Minibinder variants against a Priestia glycosyltransferase

The target is a glycosyltransferase family 2 protein from Priestia.

Target sequence: MNVPFTIVISTYNRKDLLERCIDSIVKQNYFSYEIIVIDDCSDKSSEHFICAKYPSVNYIYLDKNGGPCKARNIGISFAKNEWIIIMDDDDTMKEFSLLTISNAMSSIEYSNYPVLNFARTNGYLDMDYKVVRIQDYINRKVKGEFVPVIQKELFLKKGYGYPDIAIGGESILWMDIAKKEGIPTWLNSVCTLHTDAGNRLTDTKHQIKKANEYAKFQEKIIERYKDDYLRHNKKELYKRYKGAILYNLLSKNKSEAFNKLKSLIKLNPRFLYLILFIYFPSKSYAQILLLLRKVQRIKPIFTQS

Starting binder: MKMKRFLVIFSVGEPEEFLGPGAKARVSLVIKAPEDSTEEELVEKAKEHGLENLELFRAQAKNSKVKLEKIIELK

A model of the two together, with the target as the first chain:
Amino acid sequence: MNVPFTIVISTYNRKDLLERCIDSIVKQNYFSYEIIVIDDCSDKSSEHFICAKYPSVNYIYLDKNGGPCKARNIGISFAKNEWIIIMDDDDTMKEFSLLTISNAMSSIEYSNYPVLNFARTNGYLDMDYKVVRIQDYINRKVKGEFVPVIQKELFLKKGYGYPDIAIGGESILWMDIAKKEGIPTWLNSVCTLHTDAGNRLTDTKHQIKKANEYAKFQEKIIERYKDDYLRHNKKELYKRYKGAILYNLLSKNKSEAFNKLKSLIKLNPRFLYLILFIYFPSKSYAQILLLLRKVQRIKPIFTQS
Amino acid sequence: MKMKRFLVIFSVGEPEEFLGPGAKARVSLVIKAPEDSTEEELVEKAKEHGLENLELFRAQAKNSKVKLEKIIELK
């Protein structure tokens, strides 16, 4: 049975990557789909070129840049079909992937799951298939990037959508769904992640520049999932607190760093030594970054778009 | 009868909910139609495509918020 898909692709100033992405989809030898491109206010829109080359594409240009999360939400609202695949414009779909997704769906009872996940080339799951729960994220049994397949009506009825958060919003969405619903997840790779789409490297300068956003992400994770972390893995909770403290210090937000340190010491007094980083920060930036690399494995698994 | 491809571009009043006041979307659709089709025939065919395939377009069309911007014959 050929499941009808709507494939939503958000794009911003990346015509050549978008073209490569769409090429990989139309070559699938699968006919039951539509493609919706959401152009997030590119300086030069590509609708003439893309639509002329790919007549199956419905191209939507937004006159105001809202970011990829808002663009994806808009694409979901335009979708005709029940099952929506969210693709990044810098990825390519592997051969037979639409058929693979359709066949995987037929192997389970999916009616109560708002989202299914299929791996990209860097996706990790500790089994070939499982229903991912919040403890799987907390214990790092699922890592890397996945292609979400969304059941539109159920997803919207449950009140889900991509949140407007600069870093980590997608991760919070998936952790919420994993907690409340579970996410059928396959290790089968359906998309190739390419390295040519901008700054993918986690280097010292990027982390300093984005430190406030990383701090807010750690704080949001703690706010939402503290009890889940306490239940499933206290060590991972301590890492989240340390991240929140250290990124706030890099952002020169001493008050926020101190508040998180007070909370962490209340959980485990052995972390009292971190007070030195609050009171002597100018000498500590290199040490802070070194600690972040060791404690958090620096690259947040959930911050990729 | 010689069939041609046309790119039909509509303005749509959504997505102010997502992008703030005054935001607009431009929706581009490709249709096939006879070479000698009138503008009205092209617009009607493109609207049928949008109504069939795009839920937000359907909602905006019911509120008379879909307006023709441009038609481009494709080679």

All structures and binding changes described here are computed predictions, not laboratory measurements.

In the first trial, mutate the binder's arginine 26 to asparagine and leucine 56 to serine, and you get no real shift in predicted binding. Asn26 keeps the backbone hydrogen bond between its strand and target Tyr61, but gives up arginine's packing on that ring, its salt bridge to target Glu47 and its hydrogen bond to target Ser45. Ser56, in the second helix, still touches target Phe78 and adds a hydrogen bond to the backbone of neighbouring Ser77, which may compensate. The starting design remains the reference, the best so far, on which each trial is built and judged.

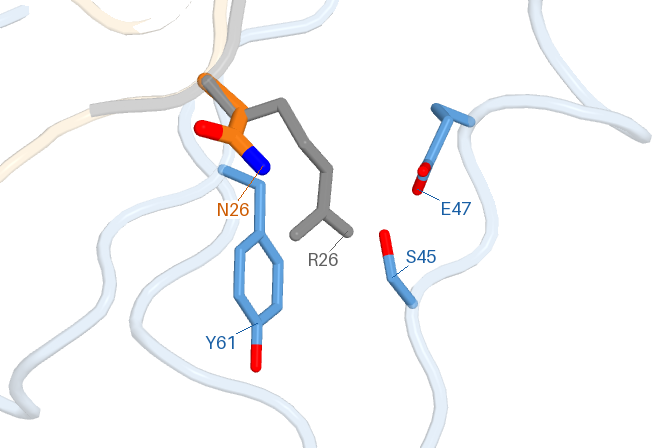
Arginine 26 to asparagine, with the old side chain in gray, the new one in orange, and target Ser45, Glu47 and Tyr61 in blue. Here and below, any dashes link polar atoms that lie close in one sampled model; the description keeps to bonds found in a majority of the models.

The second trial changes serine 28 to glutamine. Predicted verdict: a large loss. This residue of the binder's second strand keeps its hydrogen bonds to target Glu47 and Tyr59 and adds packing on Tyr59. Nearby, however, binder Arg26 loses target Ser45 and binder Val27 loses target Ile60. Fitting a longer polar side chain here may unsettle the strand. Serine stays.

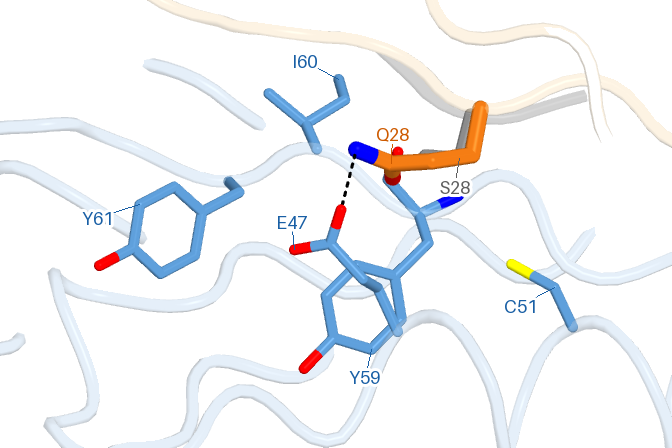
Serine 28 to glutamine, among target Glu47, Cys51, Tyr59, Ile60 and Tyr61.

With lysine 24 to asparagine and leucine 56 to lysine, the binder's modelled hold on the target is essentially unchanged. Asn24, on the second strand, adds a side-chain hydrogen bond to target Asp63. Lys56 leaves target Phe78, but binder Phe57 now lies against that ring, perhaps covering for it. Neither mutation is kept.

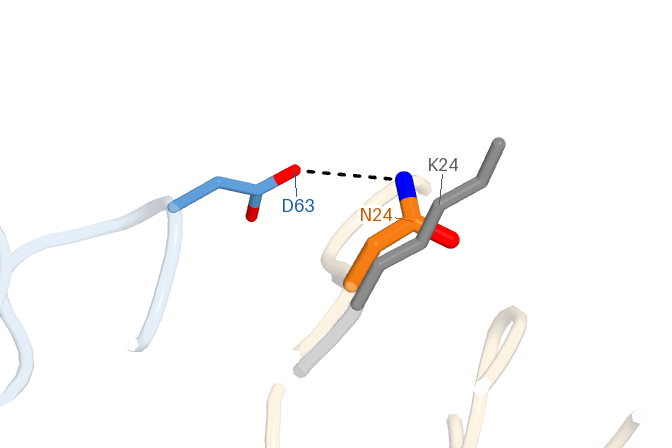
Lysine 24 to asparagine, beside target Asp63.

According to the model, alanine 23 to glutamate likely has no effect on binding. The loop alanine only grazes target Asp63 and Lys64, whereas glutamate rests against Lys64 and forms a salt bridge with target Lys70. Surface charge pairs often barely repay the cost of displacing water, which may be the case here. The reference stands.

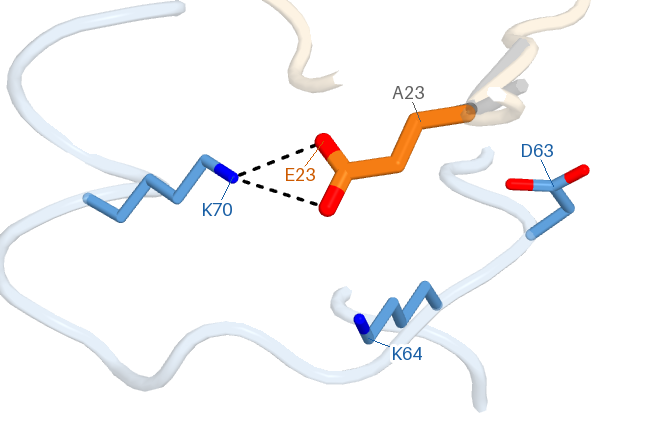
Alanine 23 to glutamate, with target Asp63, Lys64 and Lys70.

With arginine 58 to lysine applied, binding is predicted to be enhanced. Neither side chain makes lasting contact with the target from this spot in the second helix, so the effect is presumably indirect. In the same helix, binder Glu55 gains packing against target Lys80 and binder Leu56 against target Ile60, while binder Asn53 lets go of Lys80. This variant becomes the reference.

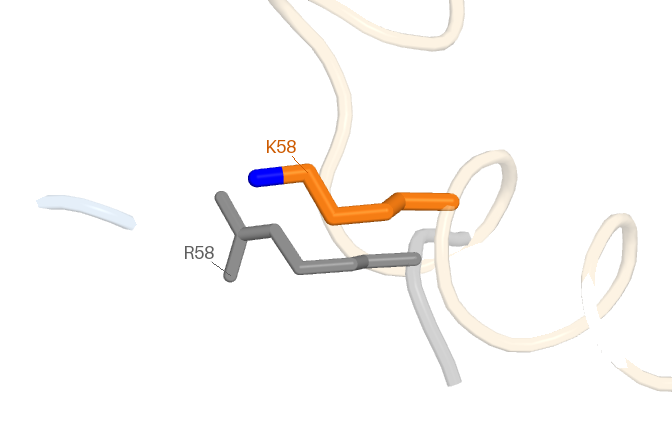
Arginine 58 to lysine, with no target residue near enough to draw.

Introduce leucine 19 to lysine and alanine 23 to valine, and what you get is a decline in predicted binding. From a binder loop, Leu19 nestles against target Leu62 and Ile74, while lysine finds no stable partner. Val23 trades target Lys64 for Leu62. Losing leucine from a hydrophobic patch is a plausible cause, though the trial cannot separate the mutations. Both are dropped.

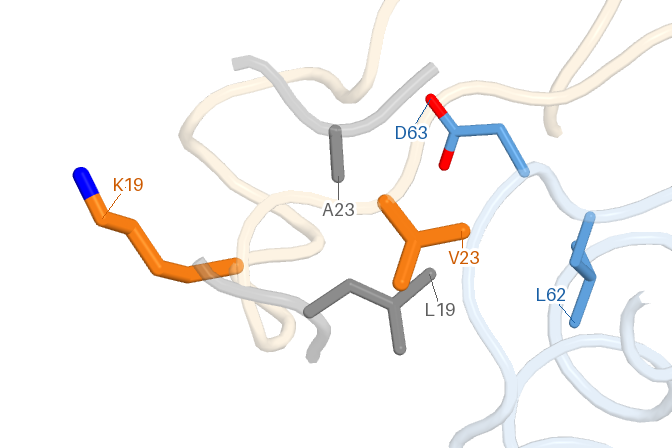
Leucine 19 to lysine and alanine 23 to valine near target Leu62 and Asp63, with the old binder superimposed on the new pose.

The seventh trial pairs leucine 54 to serine with glutamate 69 to tyrosine. Predicted verdict: a gain. Leu54, in a loop, leans on target Asn58, and serine gives up that contact. Position 69, on the third strand, has no consistent target contact before or after. The contacts do not explain the gain, and neither mutation can take sole credit. Both enter the reference.

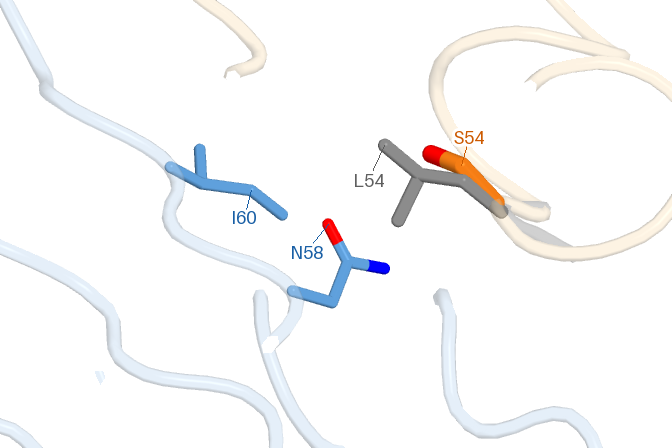
Leucine 54 to serine, near target Asn58 and Ile60.

With leucine 56 to methionine and leucine 74 to phenylalanine, the computed hold stays about the same. Met56 covers target Ile60 and Phe78 just as leucine does. Phe74, near the binder's end, extends its reach from target Ala52 to His48 and Cys51 as well. The extra contact brings no evident benefit, and both leucines stay.

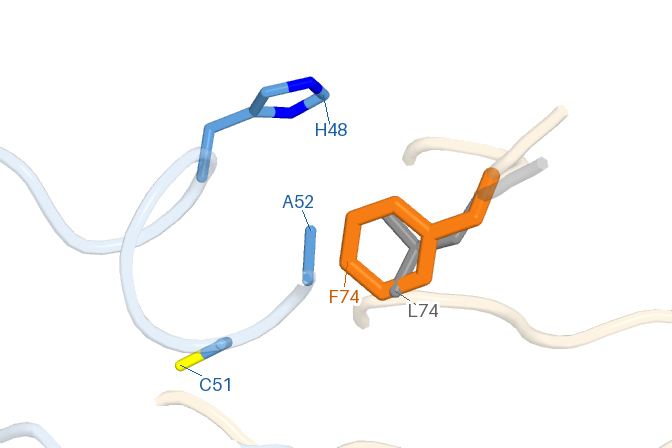
Leucine 74 to phenylalanine, with target His48, Cys51 and Ala52.

The model suggests that alanine 23 to leucine together with arginine 26 to methionine likely diminishes binding. Leu23 adds contact with target Asp63. Met26 preserves both backbone pairing and packing with target Tyr61, but its uncharged side chain cannot replace arginine's bonds to target Ser45 and Glu47. That may contribute, as may binder Leu19 slipping off target Leu62. The pair is set aside.

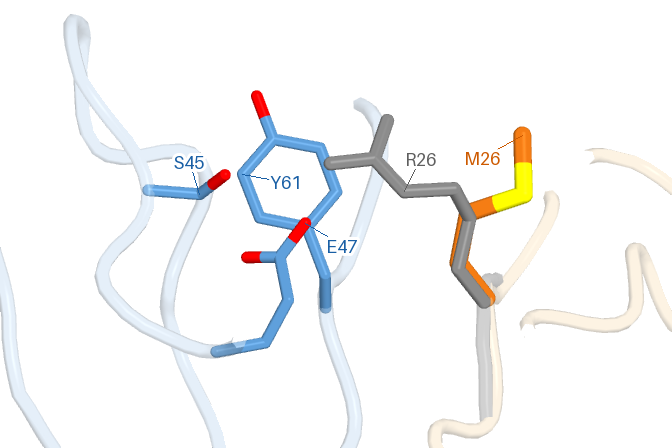
Arginine 26 to methionine, with target Ser45, Glu47 and Tyr61.

With serine 54 to lysine and leucine 56 to valine applied, binding is expected to be reduced. Lys54 makes hydrogen bonds that serine lacks, to the target's Asn58 and Ser56 backbone. Val56 still meets target Ile60 and Phe78, but binder Glu55 loses Phe78. Valine branches close to the backbone and suits helices less well than leucine, so it may shift this one, although lysine could also be responsible. The reference is unchanged.

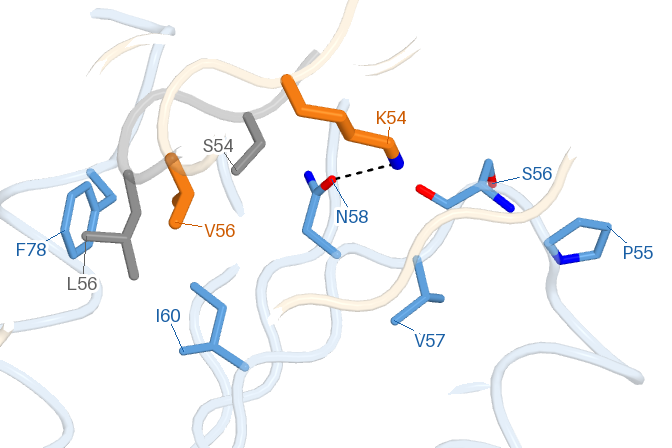
Leucine 56 to valine and serine 54 to lysine, with target residues including Ser56, Asn58, Ile60 and Phe78.

Change glutamate 16 to threonine and arginine 26 to alanine, and predicted binding declines. Thr16 gives its loop a new contact with target Phe78, while Ala26 retains only the backbone bond to target Tyr61. Losing arginine's salt bridge and other side-chain contacts is again a suspect, but its removal is tolerated in the first trial, so any cost seems to depend on context. Neither mutation is carried forward.

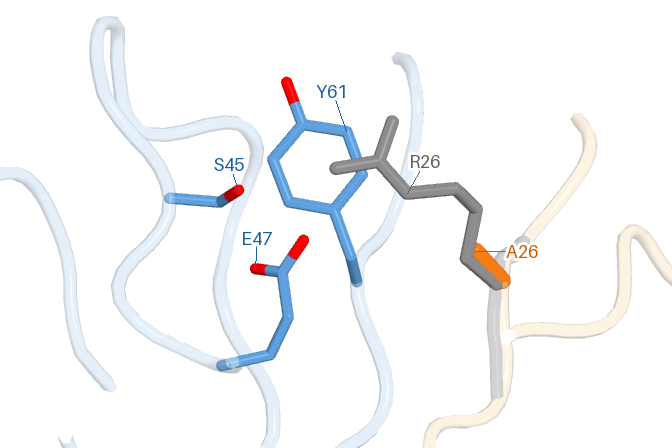
Arginine 26 to alanine, with target Ser45, Glu47 and Tyr61.

The twelfth trial combines glutamate 14 to leucine with serine 64 to glycine. Predicted verdict: a gain. Both sit in binder loops. Glu14 has no regular partner, whereas Leu14 settles against target Ile74. Alongside it, binder Phe18 gains target Phe78, and binder Leu19 gains target Lys64 and Lys70. Fuller hydrophobic cover of the target helix is a reasonable explanation, though Gly64, which like serine stays off the target, could help indirectly. Both join the reference.

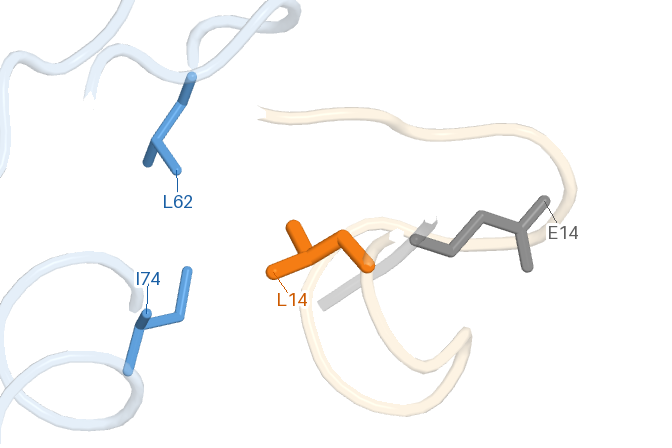
Glutamate 14 to leucine, with target Leu62 and Ile74.

With proline 21 to tyrosine and serine 28 to leucine, the predicted hold is much as before. Tyr21 loses a loop backbone hydrogen bond to target Lys64. Leu28 keeps the strand pairing and adds packing against target Glu47, Cys51 and Tyr59, so the effects may cancel. Binder Arg26 again loses target Ser45, suggesting that neither this bond nor bulk alone explains the earlier glutamine result. The reference stays.

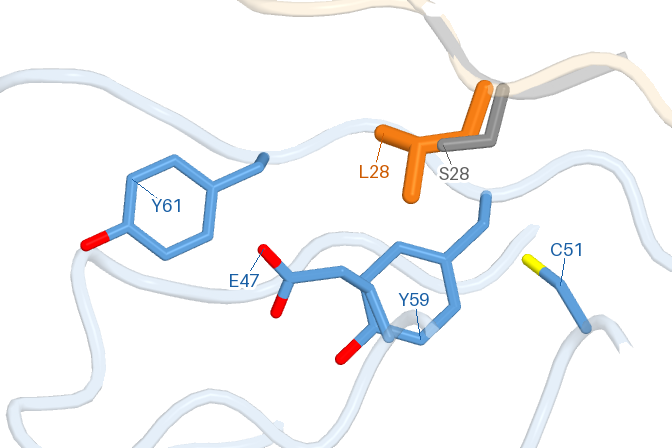
Serine 28 to leucine, among target Glu47, Cys51, Tyr59 and Tyr61.

From what the model says, leucine 14 to methionine likely leaves binding as it is. Both side chains lie against target Ile74, consistent with a site that accepts either medium-sized hydrophobic residue. Leucine is retained.

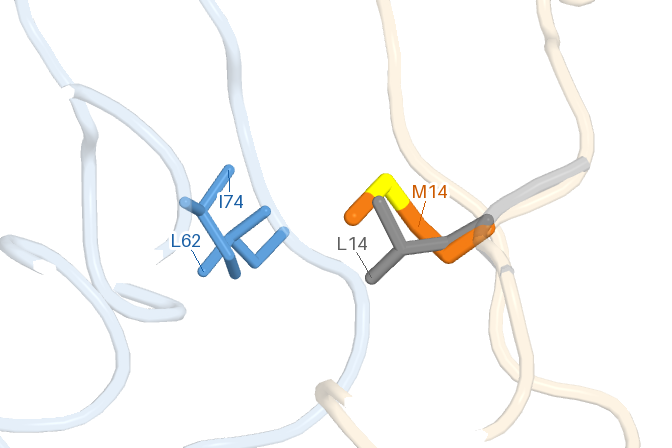
Leucine 14 to methionine, with target Leu62 and Ile74.

The best design overall comes from the twelfth trial and is predicted to bind far better than the start. It carries glutamate 14 to leucine, leucine 54 to serine, arginine 58 to lysine, serine 64 to glycine and glutamate 69 to tyrosine.

Final binder: MKMKRFLVIFSVGLPEEFLGPGAKARVSLVIKAPEDSTEEELVEKAKEHGLENSELFKAQAKNGKVKLYKIIELK

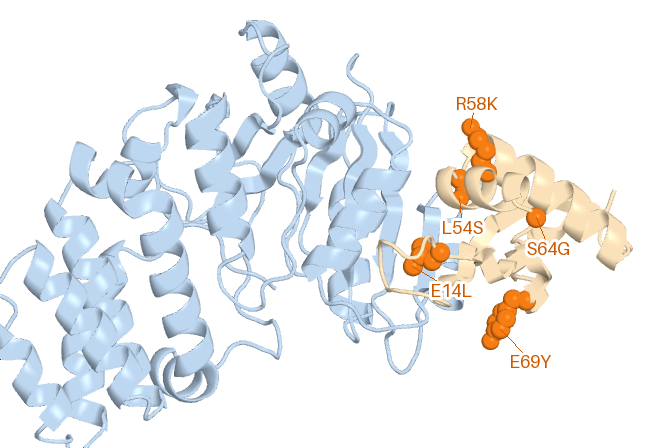
The whole final complex, with the target in pale blue, the binder in pale orange and side chains that differ from the start as orange spheres.

The predictions favor a binder strand whose backbone at positions 24, 26 and 28 pairs with target Asp63, Tyr61 and Tyr59. Arginine is the safest choice at 26, where it reaches target Glu47, though it is never changed alone. Serine suits 28, and leucine appears tolerable.

They also favor hydrophobic side chains at binder positions 14, 18, 19 and 56, covering the target patch of Ile60, Leu62, Ile74 and Phe78, although 56 accepts polar residues in some pairings. On the other flank, binder Leu7, Val30, Ile72 and Leu74 cover target His48, Cys51, Ala52 and Pro55. Lys58 is preferred despite making no direct contact, as is Ser54 together with Tyr69.

The predictions argue most clearly against glutamine at binder position 28. Paired trials also caution against lysine at 19, valine or leucine at 23, methionine or alanine at 26, and lysine at 54 with valine at 56. An added hydrogen bond or salt bridge is not in itself a reason to expect tighter binding.